The surface that the binder covers is a groove between helices, lined with leucine, valine, alanine and aromatic side chains, with arginines at its edges and a polar, partly charged loop alongside. It belongs to the RNA polymerase sigma factor 70 region 4 type 2 domain-containing protein from an Acidimicrobiaceae bacterium. Region 4 of such sigma factors typically recognizes the promoter's −35 element. Every structure and outcome here is computed, not measured, and may be wrong.

Target sequence: MENPDIENTVAVSTQAAFEIFYRREFSSLAVIAGTVAANRSVGEHSAQKALAKANQQWSTVAVLDKPGAWVRRVAINLAIGRKQRSLTEAKALLKIGPTATTAAETRRGDPAVWAAVDQLAPKQRAVVALHYLEDRPAAEIAEILDISVSAATSILHKARANLATGLGESHG

Starting binder sequence: SPYEEYREKVEEKTKEHQEELAEIRKDYEEKKAKAKSAKSKEDVLDEYVKKVLSAAYKFAKAVYDLKMELDEKLQ

Structure prediction before any mutation:
């Protein structure tokens, strides 16, 4: 039950506007964060937490040039920074996003590809997610991750080589 | 019911995804068999990785979107 000091002075940052943003961003954010975490359930929680943080700061986030990029950076950092956290499916998740059982359904199809991605280093998984899943060039990846373009390019090249090895070994 | 509708849509998306993956794999195996240079083999594999990950992303998003639609109908 947040009561921001400026609630009635920022009409563009209404709760209704945040809910539209949430519905627009959640699905992609959950898949991106889950790819980074190598764990779809952790990805759901990271996406939900990033969106909760966006909600807490909605008056600021709503007027950013790229609110979607902001929330991606937050979710990715949460996914990378998570270690041995309890992944309790908290009640804050209940009304806004899907349940943890949905996470299992999202990986149907080709588990070998996901296994190869899961074996990458966390920063490689972040670059792979933004590059392959969202078709972003190195410059946009660099902006989202707050790294240099040369670093994003180098990480992508290494990740591509590692995926080639993993997929070749998986298929024999 | 909303639950039955959700389940049917997820199953439909799953079938579409499995068909897409089969086509991607068939195309990959054909191109892999024809690739002669190290560069062309690398290019064929990179295209395969991109297509599979793109398909998997599209499918996972669709499932989350369908679940959110279900949740909204139940509220």
């Amino acid at each position: 039950m947040e009561n921001p000091d400026i609630e009635n002075t920022v009409a563009v940052s209404t709760q209704a506007a945040f809910e539209i943003f949430y519905r627009r961003e959640f699905s992609s954010l959950a898949v991106i964060a889950g790819t980074v975490a190598a764990n779809r359930s952790v990805g759901e929680h990271s996406a939900q937490k990033a969106l909760a943080k966006a909600n807490q700061q909605w008056s600021t986030v709503a007027v950013l040039d790229k609110p979607g990029a902001w929330v991606r950076r937050v979710a990715i950092n949460l996914a990378i920074g998570r270690k041995q956290r309890s992944l309790t499916e908290a009640k804050a998740l209940l009304k806004i996003g899907p349940t943890a059982t949905t996470a299992a359904e999202t990986r149907r199809g080709d588990p070998a590809v996901w296994a190869a991605v899961d074996q990458l280093a966390p920063k490689q998984r972040a670059v792979v997610a933004l590059h392959y899943l969202e078709d972003r060039p190195a410059a946009e990846i660099a902006e989202i991750l707050d790294i240099s373009v040369s670093a994003a390019t180098s990480i992508l090249h290494k990740a591509r080589a590692n995926l080639a090895t993993g997929l070749g070994e998986s298929h024999g | 019911s909303p639950y039955e509708e959700y389940r049917e849509k997820v199953e439909e998306k799953t079938k579409e995804h499995q068909e897409e993956l089969a086509e991607i794999r068939k195309d990959y195996e054909e191109k892999k068999a024809k690739a002669k240079s190290a560069k062309s083999k690398e290019d064929v594999l990179d295209e395969y990785v991109k297509k599979v990950l793109s398909a998997a992303y599209k499918f996972a998003k669709a499932v989350y979107d369908l679940k959110m639609e279900l949740d909204e109908k139940l509220q």

The starting binder, a 75-residue minibinder, uses two helices. On helix 1, His17, Leu21 and Arg25 meet the target loop at Arg108, Gly109 and Asp110. Helix 2 does most of the work: Leu53 sits among the target's Val113, Val117 and Tyr132, Asp46 pairs with Arg160, and Tyr57 and Tyr64 reach toward Val31. This design is the first template; a trial replaces it only when its prediction is better.

Trial 1 combines Asp46Met + Ser54Phe + Tyr57Trp + Lys67Val, all on helix 2. The set is predicted to be neutral, and the template stays. Asp46 gives up its hydrogen bond to the target's Tyr132 and its salt bridge with Arg160, while Met46 packs against Arg160, Leu163 and Ala164. Trp57 keeps Val31 and Leu133 but loses the hydrogen bond to Glu134. Phe54 and Val67 add only marginal contacts. Perhaps the new nonpolar contact offsets the lost polar ones.

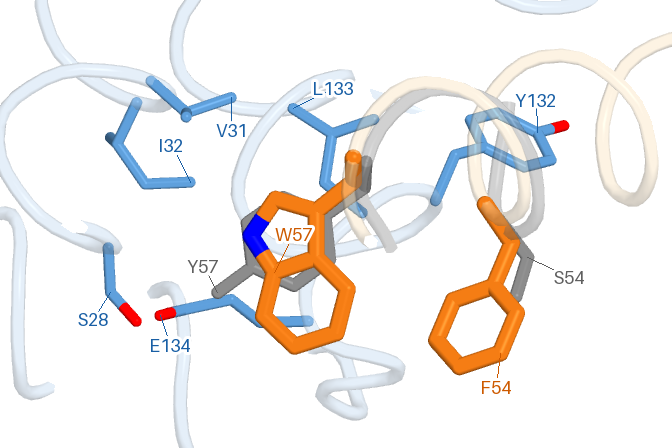
Close-up of Tyr57Trp and Ser54Phe, with the old side chains gray, the new ones orange and the target's residues, including Val31, Tyr132 and Leu133, blue. Each close-up shows one of several predicted models, with close polar atoms joined by dashes; some don't hold up in repeat predictions, and the text doesn't count them.

Trial 2 makes one substitution on helix 1, Tyr6Asn. It is predicted to weaken binding strongly, so the template is unchanged. Neither Tyr6 nor Asn6 touches the target, yet the binder's pose moves: Leu53 loses Val113, and Tyr57 loses Glu134. The direct contacts do not explain this; possibly the large aromatic ring supports the binder's own fold, which the small polar asparagine cannot do.

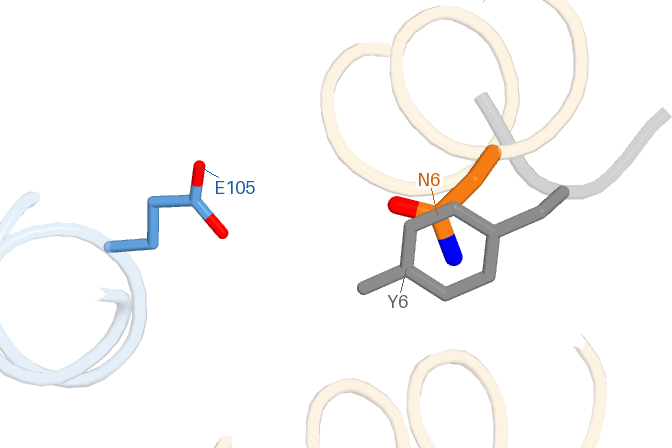
Close-up of Tyr6Asn, with the target's Glu105 drawn.

Trial 3 tests Tyr64Ala on helix 2. The substitution is predicted to be harmful, and the template remains. Tyr64 packs among the target's Phe26, Ser27, Ala30 and Val31 and hydrogen-bonds to Glu44; Ala64 retains only a faint contact with Ser27. The pose also shifts, costing Tyr57 its contact with Glu134 and Ala60 its contact with Val31. The likely reason is size: alanine is too small to fill the space tyrosine leaves.

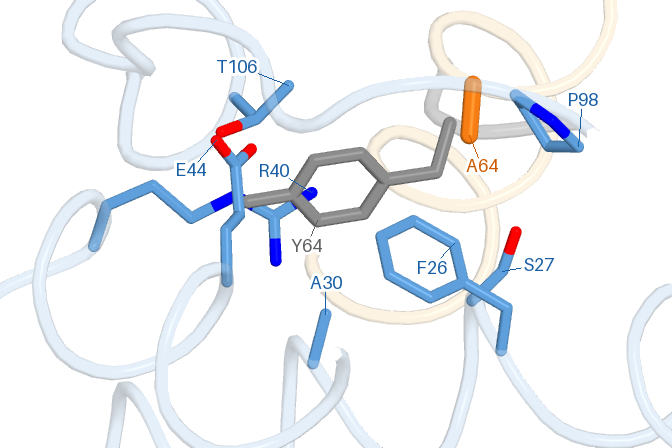
Close-up of Tyr64Ala, with the target's Phe26, Ser27, Ala30 and Glu44 among the residues drawn.

Trial 4 joins Leu21Asn on helix 1 to Lys67Ser + Met68Trp on helix 2 and Gln75Trp at the C-terminal end. Together they score level with the template, which is kept. Asn21 holds the target's Gly109 only weakly and loses Asp110. Trp68 exchanges Phe26 for Tyr22 and Arg23, while positions 67 and 75 make no steady contact before or after. The broad tryptophan surface may make up for the weaker contact at position 21, but the set cannot separate the two.

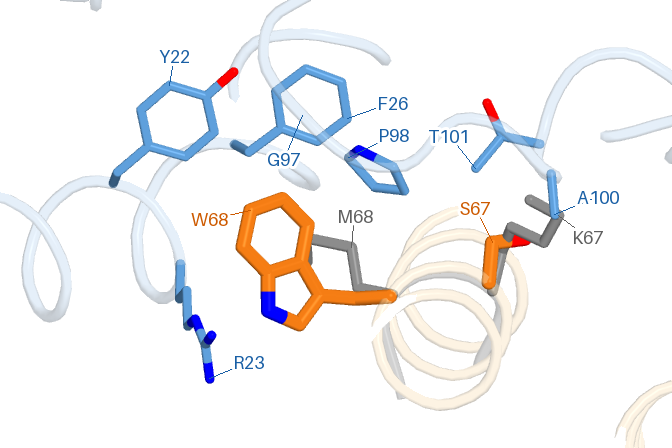
Close-up of Met68Trp and Lys67Ser, with the target's Tyr22, Arg23 and Phe26 among the residues drawn.

Trial 5 carries Tyr6Phe + Arg25Ala on helix 1 and Asp46Gly + Ala56Pro on helix 2. The combination is predicted to destabilize the complex, and the template stands. Ala25 loses the salt bridge with the target's Asp110, and Gly46 loses the one with Arg160. Pro56 still packs on Trp114, but the pose shifts. Losing two charge pairs is a plausible cause, though proline within a helix could also contribute, and nothing here isolates either.

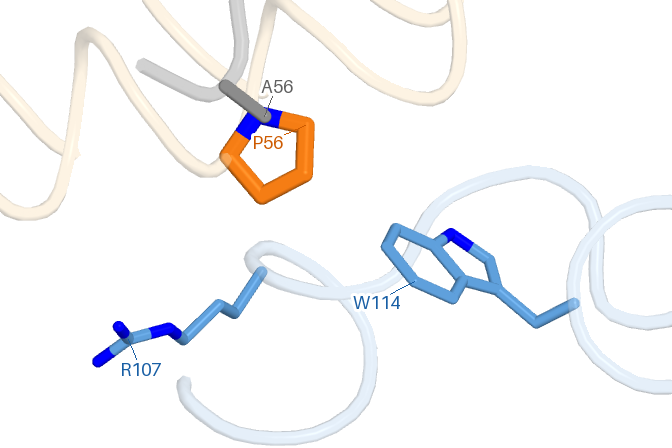
Close-up of Ala56Pro, with the old binder laid onto the new pose and the target's Arg107 and Trp114 drawn.

Trial 6 puts Leu45Trp + Ala60Ile + Tyr64Leu + Glu72Asp on helix 2. This group scores far below the template, which does not change. Trp45 gains the target's Leu167 beside Ala164, Ile60 still packs on Val31, and Asp72 keeps its salt bridge with Arg23. Leu64, however, keeps only Ser27 of Tyr64's contacts, and in the shifted pose Tyr57 loses Glu134. The bulkier residues at 45 and 60 may crowd the interface, but the blame cannot be assigned.

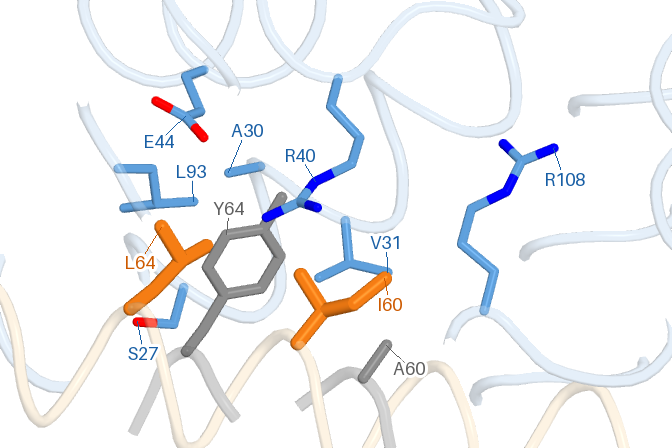
Close-up of Tyr64Leu and Ala60Ile, with the target's Ser27, Ala30, Val31 and Glu44 among the residues drawn.

Trial 7 is the single substitution Asp46Leu on helix 2. It is predicted to strengthen binding, and the design with Leu46 becomes the template. The hydrogen bond to the target's Tyr132 and the salt bridge with Arg160 disappear; Leu46 instead packs on Arg160 and Ala164. Nearby, Glu42 gains Ala164 and Leu45 gains Leu167. Leucine's nonpolar side chain probably suits this alanine- and leucine-lined patch.

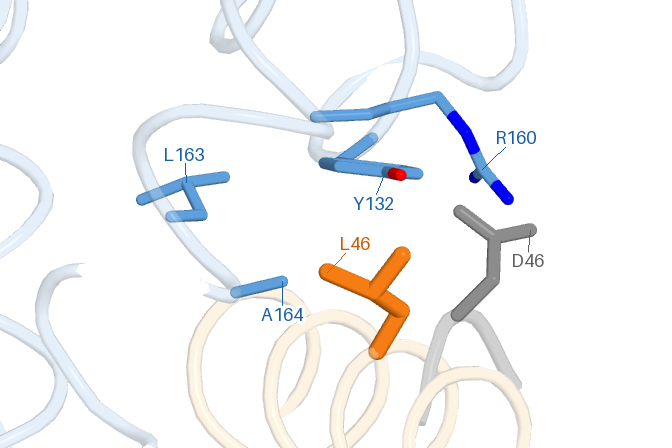
Close-up of Asp46Leu, with the target's Tyr132, Arg160, Leu163 and Ala164 drawn.

Trial 8 changes helix 1 alone, with Leu21Glu. The substitution is predicted to be beneficial, so the template now carries Glu21 as well as Leu46. Leu21 packs on the target's Gly109; the side chain of Glu21 hydrogen-bonds to that residue's backbone instead. Tyr57 loses a hydrogen bond to Ser28. A polar side chain is likely the better match for this exposed loop.

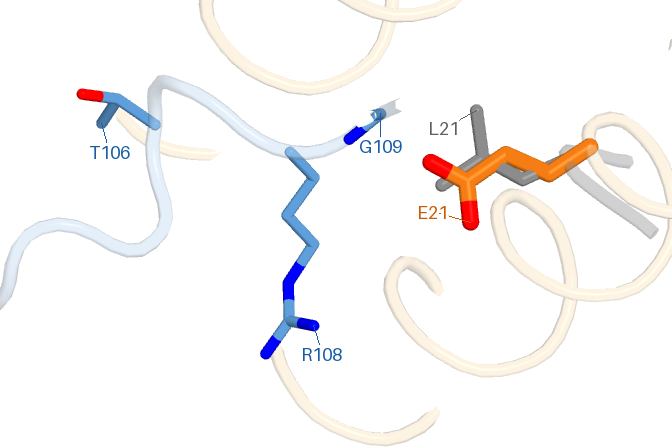
Close-up of Leu21Glu, with the target's Thr106, Arg108 and Gly109 drawn.

Trial 9 tests Met68Arg near the end of helix 2. It is predicted to be harmless but no improvement, so the template holds. Met68 packs on the target's Arg23 and Phe26; Arg68 keeps Arg23 and drops Phe26. Tyr57 regains its hydrogen bond to Ser28, while Phe59 loses Glu105. Placing arginine beside arginine brings like charges together, which may cancel any gain.

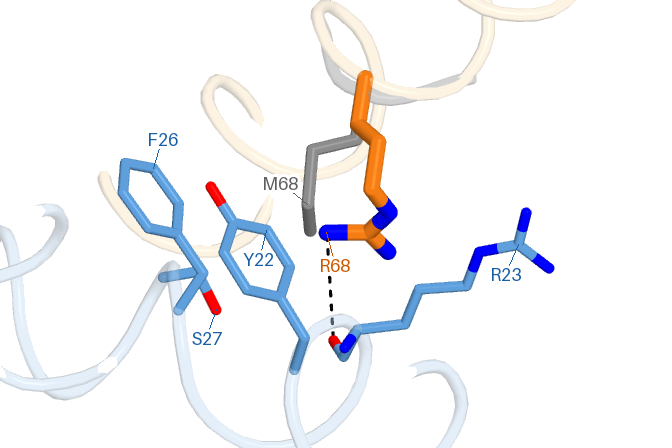
Close-up of Met68Arg, with the target's Tyr22, Arg23, Phe26 and Ser27 drawn.

Trial 10 returns to position 64 with Tyr64Asn. This is predicted to be deleterious, and the template is retained. Tyr64 touches the target's Phe26, Ser27, Ala30, Val31 and Thr106 and hydrogen-bonds to Glu44. Asn64 packs on Ser27 alone. Asparagine is probably too short and too polar to replace that broad contact.

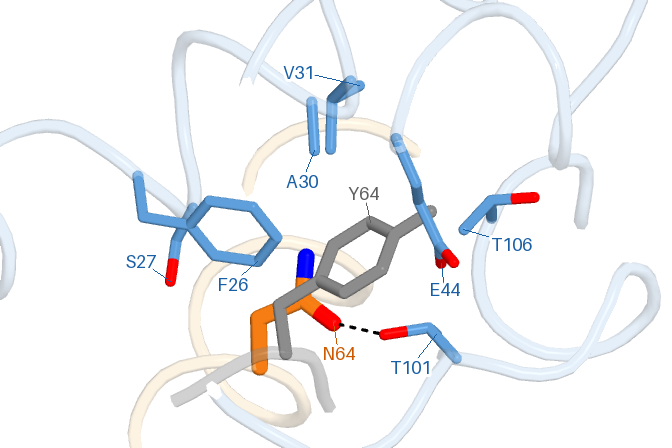
Close-up of Tyr64Asn, with the target's Phe26, Ser27, Val31 and Glu44 among the residues drawn.

Trial 11 substitutes Leu46Glu, restoring an acid on helix 2. Predicted binding is essentially unchanged, and Leu46 stays in the template. Glu46 forms a salt bridge with the target's Arg160 and a hydrogen bond to Tyr132. Elsewhere, Tyr28 loses His171, Glu42 loses Ala164 and Val49 loses Val113. The new charge pairing may simply balance the lost packing.

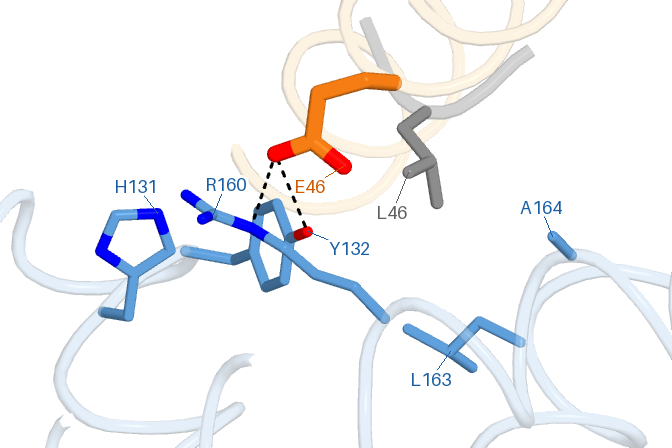
Close-up of Leu46Glu, with the target's Tyr132, Arg160, Leu163 and Ala164 among the residues drawn.

Trial 12 combines Tyr3Glu + His17Leu on helix 1 with Leu46Asp + Ala62Asp on helix 2. The result is again predicted to be neutral, leaving the template as it was. Asp46 recovers the salt bridge with the target's Arg160 and the hydrogen bond to Tyr132, while the same three neighboring contacts vanish as with Glu46. Leu17 still packs on Arg108; positions 3 and 62 touch nothing. Here too, charge pairing may offset lost packing.

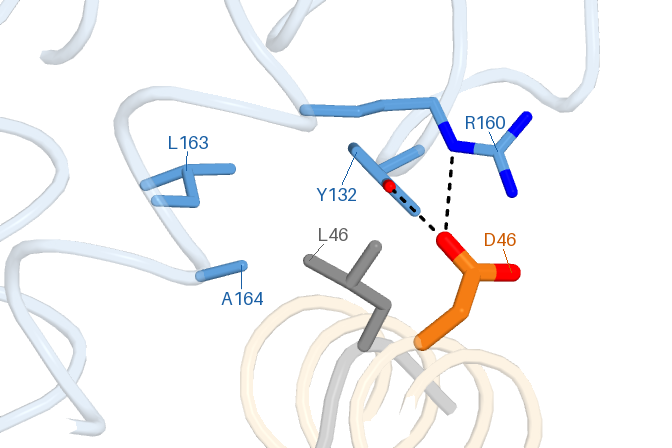
Close-up of Leu46Asp, with the target's Tyr132, Arg160, Leu163 and Ala164 drawn.

Trial 13 groups Tyr57Gln + Ala60Glu + Lys61Arg + Lys67Gly on helix 2. The set scores below the template, which remains in place. Gln57 keeps the target's Val31 and Leu133 but loses Ser28 and Glu134. Glu60 makes only glancing contacts, Arg61 adds a hydrogen bond to Ser27, and Gly67 loses Thr101. Swapping an aromatic ring for a polar chain at 57 may hurt, though the other changes could share the cost.

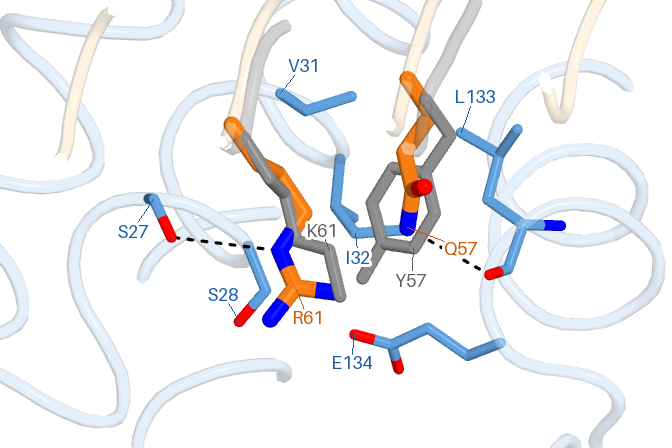
Close-up of Tyr57Gln and Lys61Arg, with the target's Ser27, Ser28, Val31 and Leu133 among the residues drawn.

Trial 14 makes the single substitution Leu53Phe at the center of helix 2. It is predicted to be strongly harmful, and the template keeps Leu53. Phe53 actually reaches more of the target, adding Val128 and Leu133 while losing Val113. Around it, Lys50 loses its salt bridge with Asp135, Tyr57 loses Glu134 and Phe59 loses Glu105. The larger ring probably displaces its neighbors in a space that fits leucine.

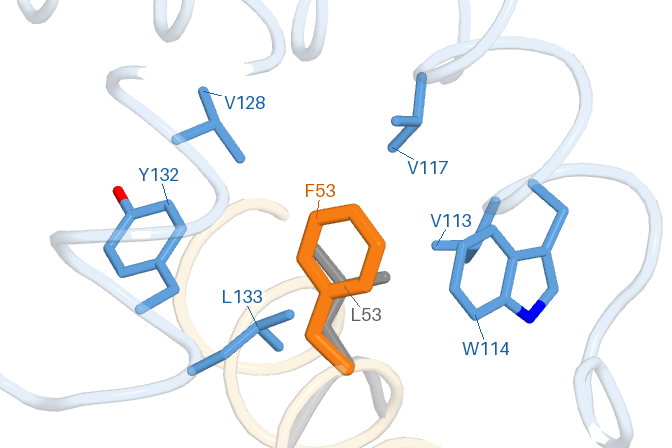
Close-up of Leu53Phe, with the target's Val113, Trp114, Val117 and Tyr132 among the residues drawn.

Trial 15 brings Lys50Asp + Ala56Met + Tyr57Phe + Tyr64Ile together on helix 2. The combination is predicted to be helpful, and all four join Leu46 and Glu21 in the template. Asp50 trades the salt bridge with the target's Asp135 for one with Arg160 and hydrogen-bonds to Tyr132. Met56 adds Val113 to Trp114. In a shifted pose, Phe57 packs among Trp114, Val128, Ala129, Tyr132 and Leu133, while Ile64 meets Ser27, Val31 and Leu133. More nonpolar surface in the groove is a likely contributor, but no single substitution can be credited.

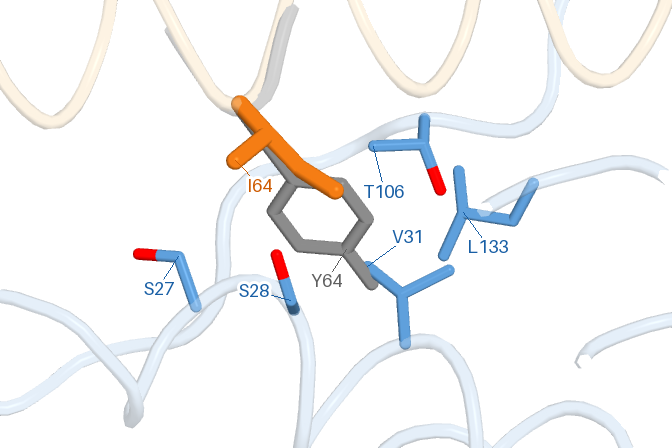
Close-up of Tyr64Ile, with the old binder laid onto the new pose and the target's Ser27, Val31 and Leu133 among the residues drawn.

Trial 16 applies Glu21Val on helix 1 and Leu46Val + Ile64Ser + Asp71Met on helix 2. Together they are predicted to weaken binding, so the template is not replaced. Val21 loses the hydrogen bond to the backbone of the target's Asp110 and nearly all its packing. Val46 stays on Arg160, Ser64 swaps Val31 and Leu133 for a hydrogen bond to Ser27, and Met71 touches nothing. Thr14 also loses Arg108. The reduced nonpolar contact at 64 may matter, but the effects remain entangled.

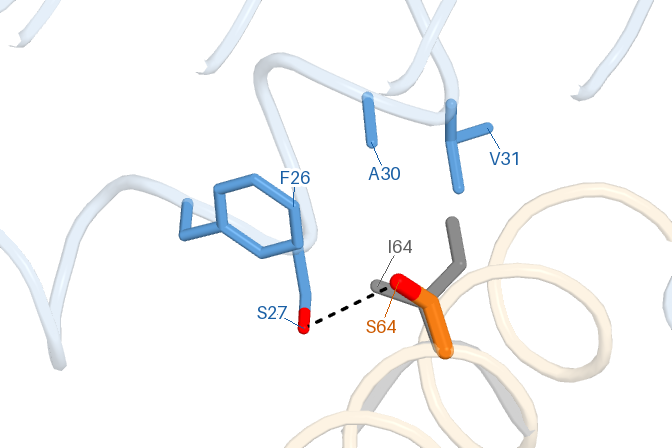
Close-up of Ile64Ser, with the old binder laid onto the new pose and the target's Phe26, Ser27, Ala30 and Val31 drawn.

The best design overall is the one from trial 15, carrying Leu21Glu + Asp46Leu + Lys50Asp + Ala56Met + Tyr57Phe + Tyr64Ile. It is predicted to bind far better than the starting design, with a confidently modelled interface.

Final binder sequence: SPYEEYREKVEEKTKEHQEEEAEIRKDYEEKKAKAKSAKSKEDVLLEYVDKVLSAMFKFAKAVIDLKMELDEKLQ

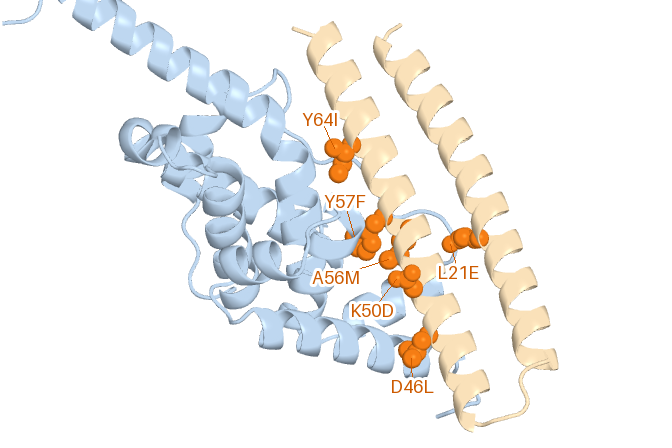
The whole final complex, with the target pale blue, the binder pale orange and the side chains that differ from the start shown as orange spheres.

The predictions favor a binder whose second helix fills the target's groove with well-sized nonpolar side chains. Leucine at 53 is the clearest case, since phenylalanine there is strongly disfavored. Position 57 seems to want an aromatic residue: phenylalanine belongs to the best design, tryptophan appears in a neutral set and glutamine in a harmful one. Position 64 needs reach toward Val31. Alanine and asparagine each fail alone there, whereas isoleucine succeeds in company; leucine's poor showing comes in a mixed set, so shape and context may both count. Methionine at 56 fits the winning combination but is untested alone.

Around the target's Arg160, leucine at 46 improves on aspartate in the starting design, yet acids score level with it once Glu21 is present. An acid at 50 can also pair with Arg160, as in the best design. On helix 1, glutamate at 21 suits the Gly109–Asp110 loop better than leucine. Tyr6 deserves protection even though it never touches the target. What the predictions advise against is shrinking position 64, enlarging position 53, or judging a substitution by its count of direct contacts alone.